Nanobody design review: ribosomal protein bS20 from Moorella thermoacetica

An arginine stood at the centre of the site on this target, the small ribosomal subunit protein bS20, on a helical surface rich in basic side chains. The binder was a 119-residue nanobody. All structures and binding outcomes here were computed, and none was measured. Residues are numbered sequentially along each chain, not by an antibody scheme.

Target: MLLLPGSHVKIVREVNKVPNIKSAMKRVELTRIRTLRNKAIKSSVKTAIKKFRTALEQGDNHNAAVNLRQAIRAIDKAVTKGVLHPNTAARKKSSLQRYFNKTTA

Starting nanobody: QVQLVESGGGLVQAGGSLRLSCTASGRTSSILWMAWFRQAPGKEREFLATVDWGSGDTYYMDSVKGRFTISRDKGKNTVYLQMDSLKPEDTAVYYCTAEARGYGDDPYWGQGTQVTVSS

This is the structural model for those sequences.
């Protein structure tokens, strides 16, 4: 269940009072917003990869090369923003480059 | 503290366009990113798009990709949402939000602006 920004989800503890309930609710809200933003960043990476693969599979090697560079840039930006681990990004970039080289050789 | 004020909402016919603005005031030098959400009656608030304040990088949810464009003007402390090819389903209150580094009540929210798309 996704919590909405500004959600008034009641956090209830029976006999124990949770200090700073306002602060805890704001931290949950911020985490949810960051999760949604991260999802959009990941989606942009997937879209860039798809554009590359589509151009390559259509035999449009010029646009495939352009789209490969854009996909690599999108992957690198995702690492900078903390959305992809550097090791995952390295594997993705290597895979895309090898696919391009194999298909255009 | 950062205060956010949305504007630019209104009534528009399906297929039309509208540009929303959200102007930030207060401690605006600490803004990290801004985003747009919307909430239709009886529905949960929906994230639409975000812009990183420093880099200007933009990101979209699939539901609005290709129809909506987020942008920012750092000099005016303003984020925009250009909405094209509007559909009755886009009828909602549109909210801007921001994360800012520092003390305070992150995230910050505007009061919202109503967008109504008639068929």
């Amino acid at each position: 269940m996704l919590l909405l920004p500004g959600s008034h989800v009641k956090i209830v503890r029976e006999v124990n009072k949770v200090p700073n309930i306002k602060s805890a609710m704001k931290r949950v809200e911020l985490t949810r917003i960051r999760t949604l933003r991260n999802k959009a960043i990941k989606s942009s990476v997937k879209t860039a990869i798809k554009k590359f693969r589509t151009a390559l599979e259509q035999g449009d090697n010029h646009n495939a090369a352009v789209n490969l560079r854009q996909a690599i840039r999108a992957i690198d930006k995702a690492v900078t923003k903390g959305v992809l681990h550097p090791n995952t990004a390295a594997r993705k970039k290597s895979s895309l480059q090898r696919y391009f080289n194999k298909t255009t050789a | 503290q950062v205060q956010l004020v949305e504007s630019g909402g209104g009534l528009v016919q399906a297929g039309g366009s509208l540009r929303l603005s959200c102007t930030a005031s207060g401690r605006t030098s600490s803004i990290l990113w801004m985003a747009w959400f919307r909430q239709a009656p009886g529905k949960e608030r929906e994230f639409l798009a975000t812009v990183d304040w420093g880099s200007g990088d933009t990101y979209y949810m699939d539901s609005v990709k290709g129809r909506f464009t987020i942008s920012r003007d750092k000099g005016k402390n303003t984020v925009y949402l250009q909405m094209d090819s509007l559909k009755p389903e886009d009828t909602a209150v549109y909210y801007c939000t921001a994360e800012a580094r520092g003390y305070g009540d992150d995230p910050y929210w505007g009061q919202g602006t109503q967008v109504t798309v008639s068929s």

In the starting model, that arginine, Arg37, met binder residues Trp33, Phe47, Thr50 and Asp52. CDR2 reached toward target Lys77 and Lys81, while CDR3 lay over target Glu29, Leu30, Ile33 and Arg34. Each step made one swap in the current lead, initially the starting nanobody, and was compared with it.

Step 1. Asp52→Gln changed a CDR2 residue that formed salt bridges with target Arg37 and Lys81. This swap was predicted to weaken affinity sharply, and it was dropped. No reliable binding arrangement emerged. Glutamine is longer and neutral, and either difference could have disrupted the pairing.

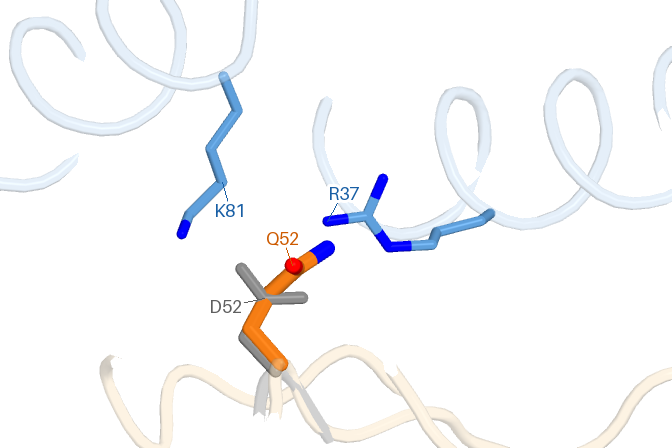
Asp52→Gln overlaid on the lead's pose, with the old side chain gray, the new one orange and target Arg37 and Lys81 blue. Only one of the repeated predictions is pictured each time, with dashes for its possible hydrogen bonds; the text counts only contacts that most of the models share.

Step 2. Asp52→Glu lengthened the same partner of target Arg37 and Lys81 while keeping its charge. With this swap, expected affinity fell steeply, and the complex could not be placed with any certainty. Charge alone was apparently insufficient, and the extra methylene may have pushed the carboxylate out of position.

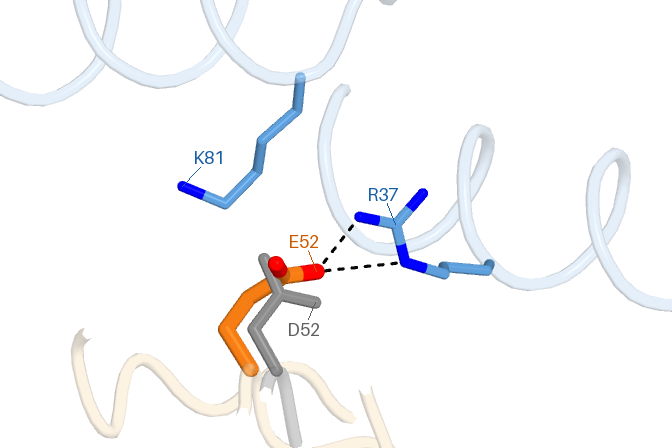
Asp52→Glu beside target Arg37 and Lys81.

Step 3. Asp105→Trp replaced a CDR3 residue that only grazed target Lys26. The predicted effect was much weaker binding, and no dependable pose was found. So faint an original contact did not explain the loss, though the bulky indole may have crowded the interface or reshaped the loop.

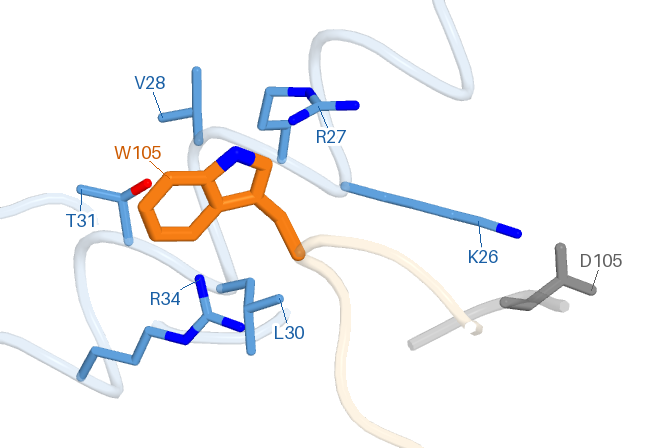
Asp105→Trp overlaid on the lead's pose, near target Lys26, Arg27, Leu30 and Arg34.

Step 4. Glu99→Gln neutralized a CDR3 residue that rested against target Leu30 and formed a salt bridge with Arg34. The swap greatly weakened predicted affinity. Gln99 only brushed those residues, and binder Pro107 lost its packing against target Glu29. Since the two side chains are nearly the same size, the charge was probably what anchored this part of the loop.

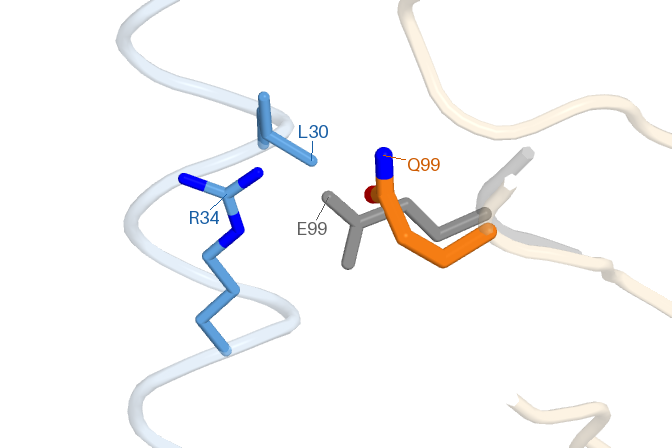
Glu99→Gln beside target Leu30 and Arg34.

Step 5. Thr50→Gly removed a CDR2 side chain that lay against target Arg37. Without it, affinity was expected to drop a long way, and the binder had no well-defined placement. Glycine may have left the arginine unsupported or loosened the strand beneath it.

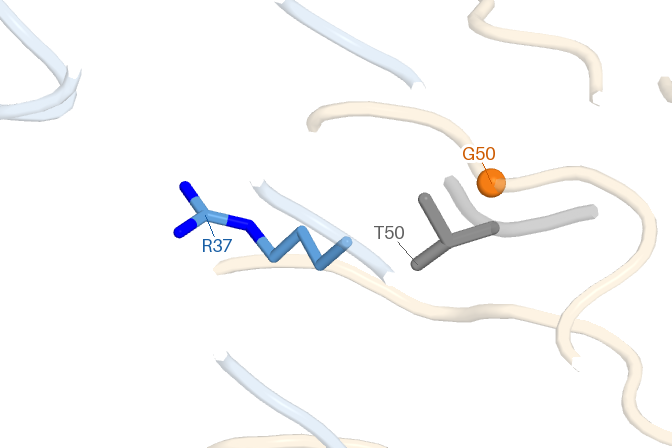
Thr50→Gly beside target Arg37.

Step 6. Asp106→Glu extended a CDR3 residue that made only glancing contact with target Lys26 and Leu30. The predicted effect was stronger binding, and this variant became the current lead. Glu106 lay against Lys26 and formed a salt bridge with it. The added length seemed to bring the lysine within reach.

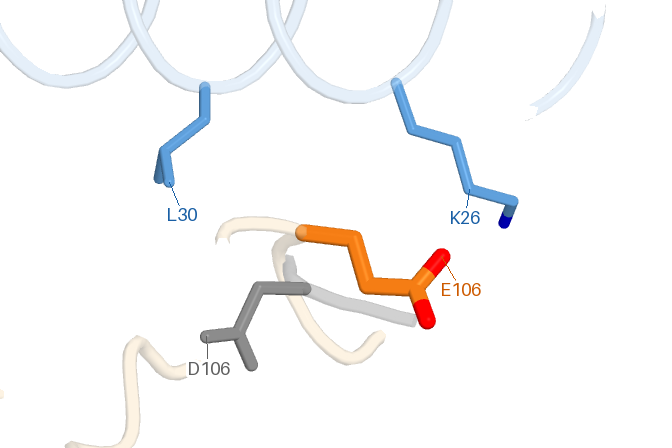
Asp106→Glu beside target Lys26 and Leu30.

Step 7. Asp57→Tyr altered a CDR2 residue that nestled against target Lys77 and Lys81 and formed salt bridges with both. Predicted affinity suffered badly, and no trustworthy pose resulted. An aromatic ring can lie along a lysine, but it probably could not replace a carboxylate shared between two.

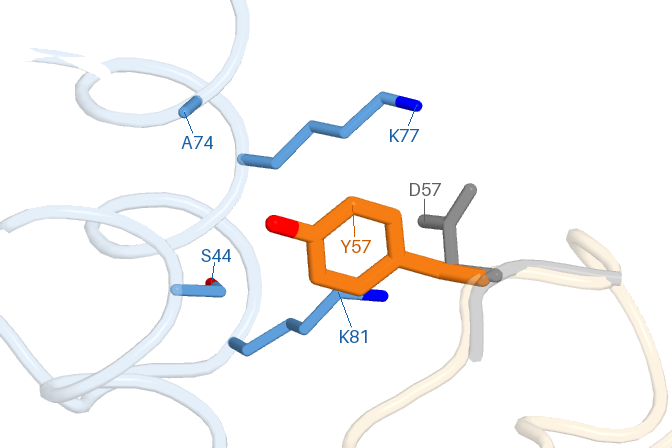
Asp57→Tyr overlaid on the lead's pose, near target Ser44, Ala74, Lys77 and Lys81.

Step 8. Asp52→Thr put a small, neutral side chain in place of the acid bridging target Arg37 and Lys81. In this case, computed affinity decreased heavily and the docking was uncertain. Taken with glutamine and glutamate, this suggested that the position needed both a negative charge and aspartate's short reach.

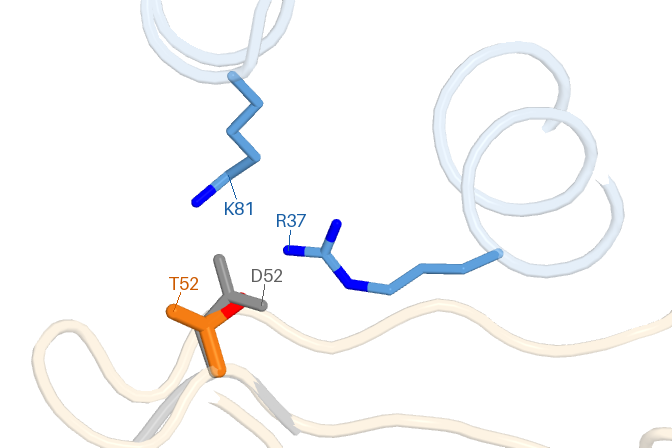
Asp52→Thr overlaid on the lead's pose, beside target Arg37 and Lys81.

Step 9. Asp57→Gln exchanged the acid between target Lys77 and Lys81 for an amide. The expected effect was far weaker binding, with no settled arrangement of the two chains. Glutamine can accept hydrogen bonds from lysine, but it presumably did too little to offset the neighbouring positive charges.

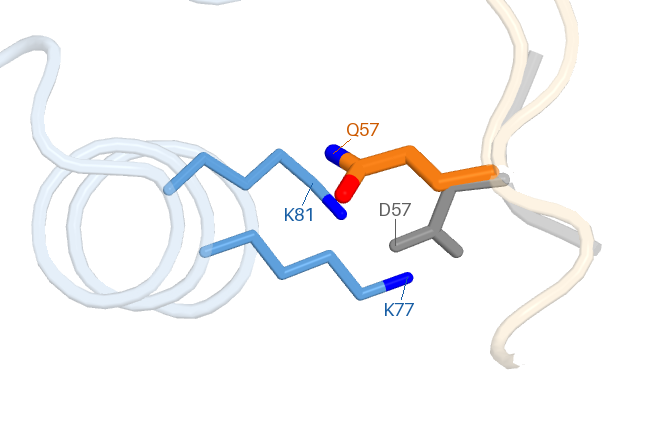
Asp57→Gln overlaid on the lead's pose, beside target Lys77 and Lys81.

Step 10. Asp105→Asn neutralized a CDR3 residue that, in the current lead, skimmed target Lys26, Arg27 and Leu30. The swap improved predicted affinity and was carried forward alongside Glu106. Asn105 touched Leu30 and Arg34 only lightly, while elsewhere binder Thr50 gained a hydrogen bond to target Arg37. The local contacts did not account for the gain. Removing a charge next to Glu106, without adding tryptophan's bulk, may have let the binder settle differently.

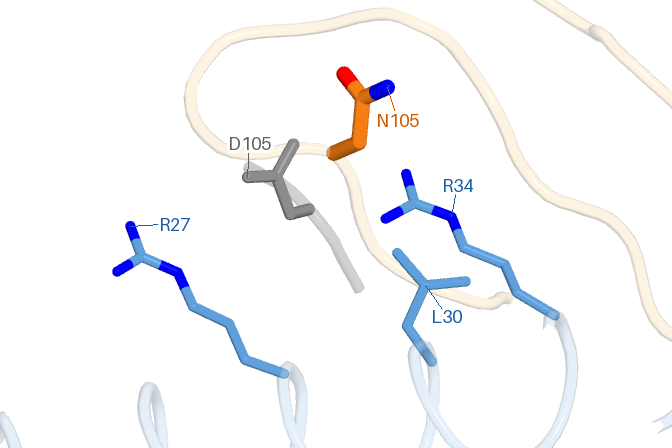
Asp105→Asn near target Arg27, Leu30 and Arg34.

Step 11. Asp57→Ile placed a branched hydrocarbon where the acid had paired with target Lys77 and Lys81. With isoleucine there, affinity was expected to decrease markedly, and no credible complex formed. It offered nothing to the lysines' charged tips, which probably outweighed any contact with their stems.

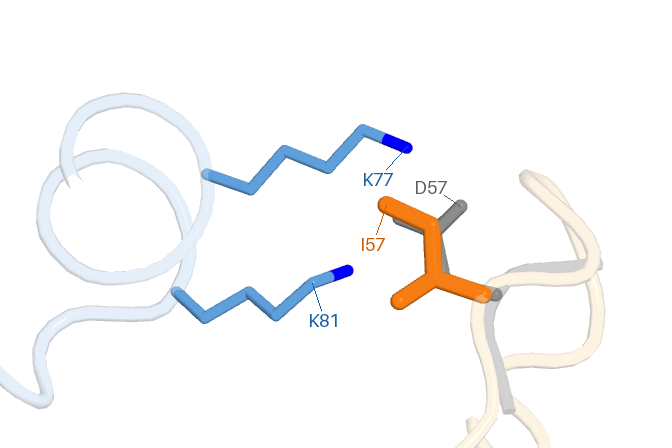
Asp57→Ile overlaid on the lead's pose, beside target Lys77 and Lys81.

Step 12. Trp33→Ala cut back the CDR1 side chain that covered target Ile33 and Arg37. The computed effect was a large loss of binding, and the binder's position became unclear. The indole's broad face suited both the nonpolar isoleucine and the long arginine, and a methyl group probably left a hollow there.

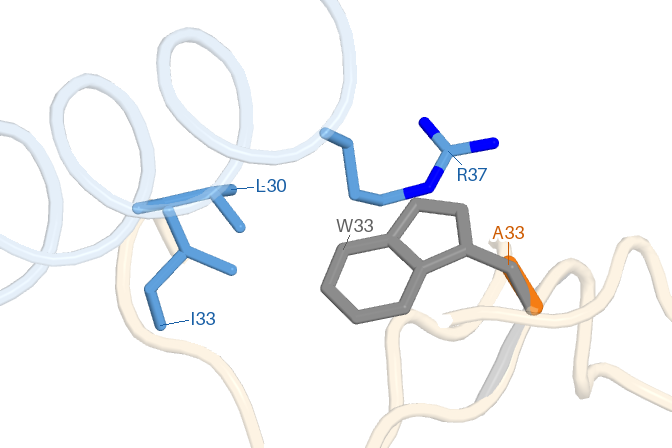
Trp33→Ala near target Leu30, Ile33 and Arg37.

Step 13. Asp57→Gly deleted the side chain that engaged target Lys77 and Lys81. This severely weakened predicted affinity and left the pose unresolved. Glycine adds no bulk, so crowding alone could not explain the losses at this position, and the missing carboxylate was the likelier common cause.

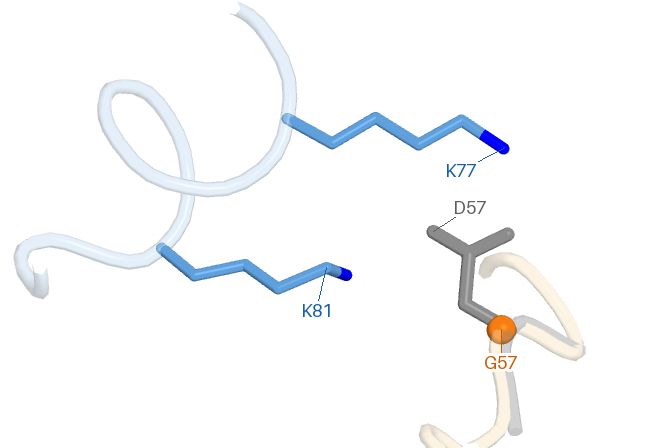
Asp57→Gly overlaid on the lead's pose, beside target Lys77 and Lys81.

Step 14. Thr50→Tyr enlarged a residue that now both touched target Arg37 and hydrogen-bonded to it. Under this swap, modelled affinity went down substantially. Tyr50 kept both interactions, but binder Trp33 lost its contact with Arg37, Asp52 lost its salt bridge to it, and Met61 came away from target Lys39. The ring apparently displaced the arginine's other partners. Together with glycine, it pointed to a space sized for something like threonine.

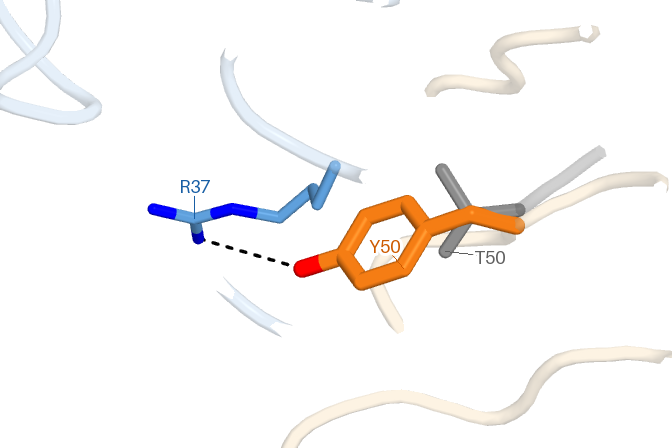
Thr50→Tyr beside target Arg37.

Step 15. Glu106→Tyr replaced the CDR3 acid that formed a salt bridge with target Lys26. Binding was predicted to be about as strong as before, so the lead kept Glu106. Tyr106 leaned against Lys26 without the ionic pairing. Reaching the lysine therefore seemed to matter more than charge, which also fitted glutamate's advantage over the shorter aspartate.

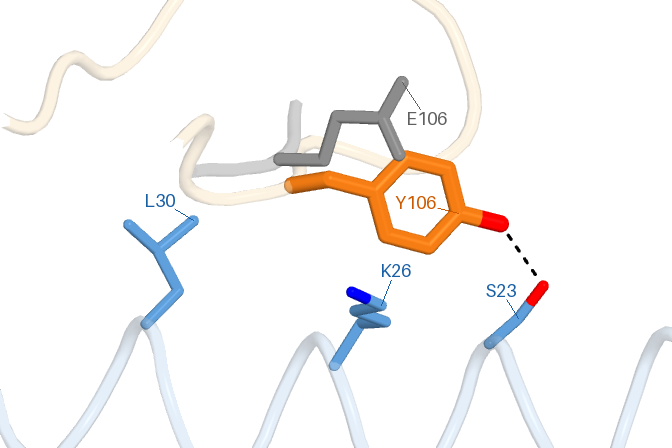
Glu106→Tyr near target Ser23, Lys26 and Leu30.

Step 16. Asp57→Trp set an indole in place of the acid held between target Lys77 and Lys81. The swap cut predicted affinity drastically, and no convincing pose was obtained. As with tyrosine, any attraction between ring and lysine seemed a poor substitute for the salt bridges.

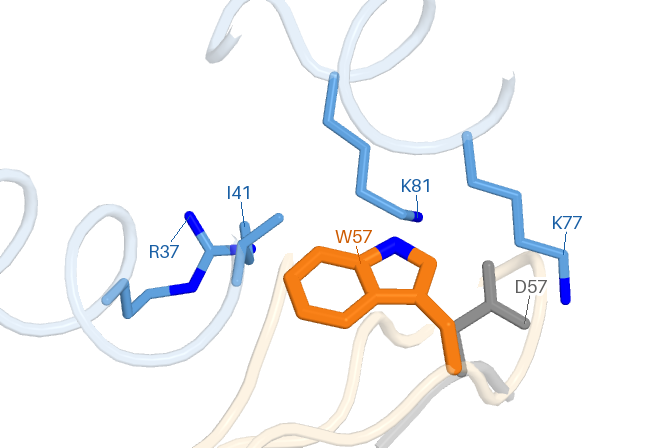
Asp57→Trp overlaid on the lead's pose, near target Arg37, Ile41, Lys77 and Lys81.

Step 17. Tyr59→Glu changed a CDR2 residue that spread across target Ala40, Ile41, Ser44 and Lys81. With glutamate there, affinity was expected to be far lower, and the modelled placement was unreliable. Despite the nearby lysine, this patch is partly nonpolar and probably needed the ring's surface more than another acid.

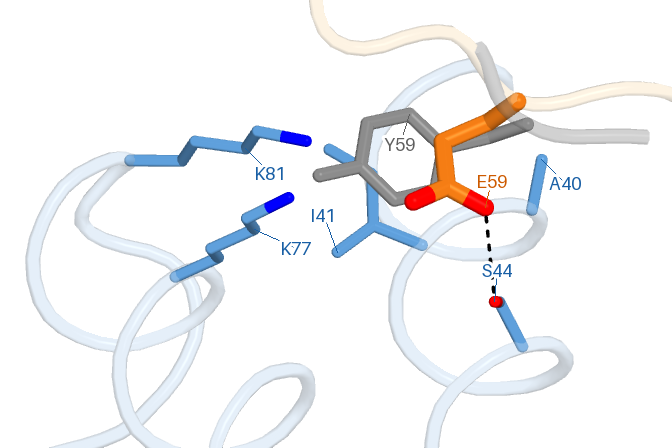
Tyr59→Glu near target Ala40, Ile41, Ser44, Lys77 and Lys81.

The best design overall carried Asp105→Asn/Asp106→Glu. It was predicted to bind far better than the starting nanobody, and its interface was modelled with confidence.

Final nanobody: QVQLVESGGGLVQAGGSLRLSCTASGRTSSILWMAWFRQAPGKEREFLATVDWGSGDTYYMDSVKGRFTISRDKGKNTVYLQMDSLKPEDTAVYYCTAEARGYGNEPYWGQGTQVTVSS

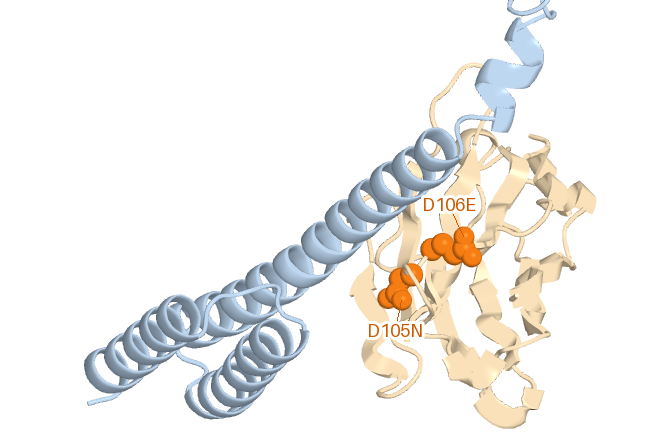
The final complex, with the target pale blue, the binder pale orange and the side chains that differ from the start as orange spheres.

For this target, the predictions favored precisely placed acids around an aromatic core. On the binder, these were Asp52 against target Arg37 and Lys81, Asp57 against Lys77 and Lys81, and Glu99 against Arg34. Binder Trp33 and Tyr59 supplied broad surfaces over target Ile33, Arg37, Ala40 and Ile41, with the compact Thr50 supporting Arg37. Framework residues Phe37, Phe47 and Trp109 also covered the target helix, but were never varied. The gains came at the CDR3 edge, where the predictions favored a small neutral amide at binder position 105 and a side chain at 106 long enough to reach target Lys26, either glutamate or tyrosine. They argued against neutralizing the anchoring acids, lengthening Asp52, removing the rings at 33 or 59, stripping the side chain from 50, or adding a large ring at 50 or 105. Even on so basic a surface, negative charge appeared to help only where it met a partner at the right distance.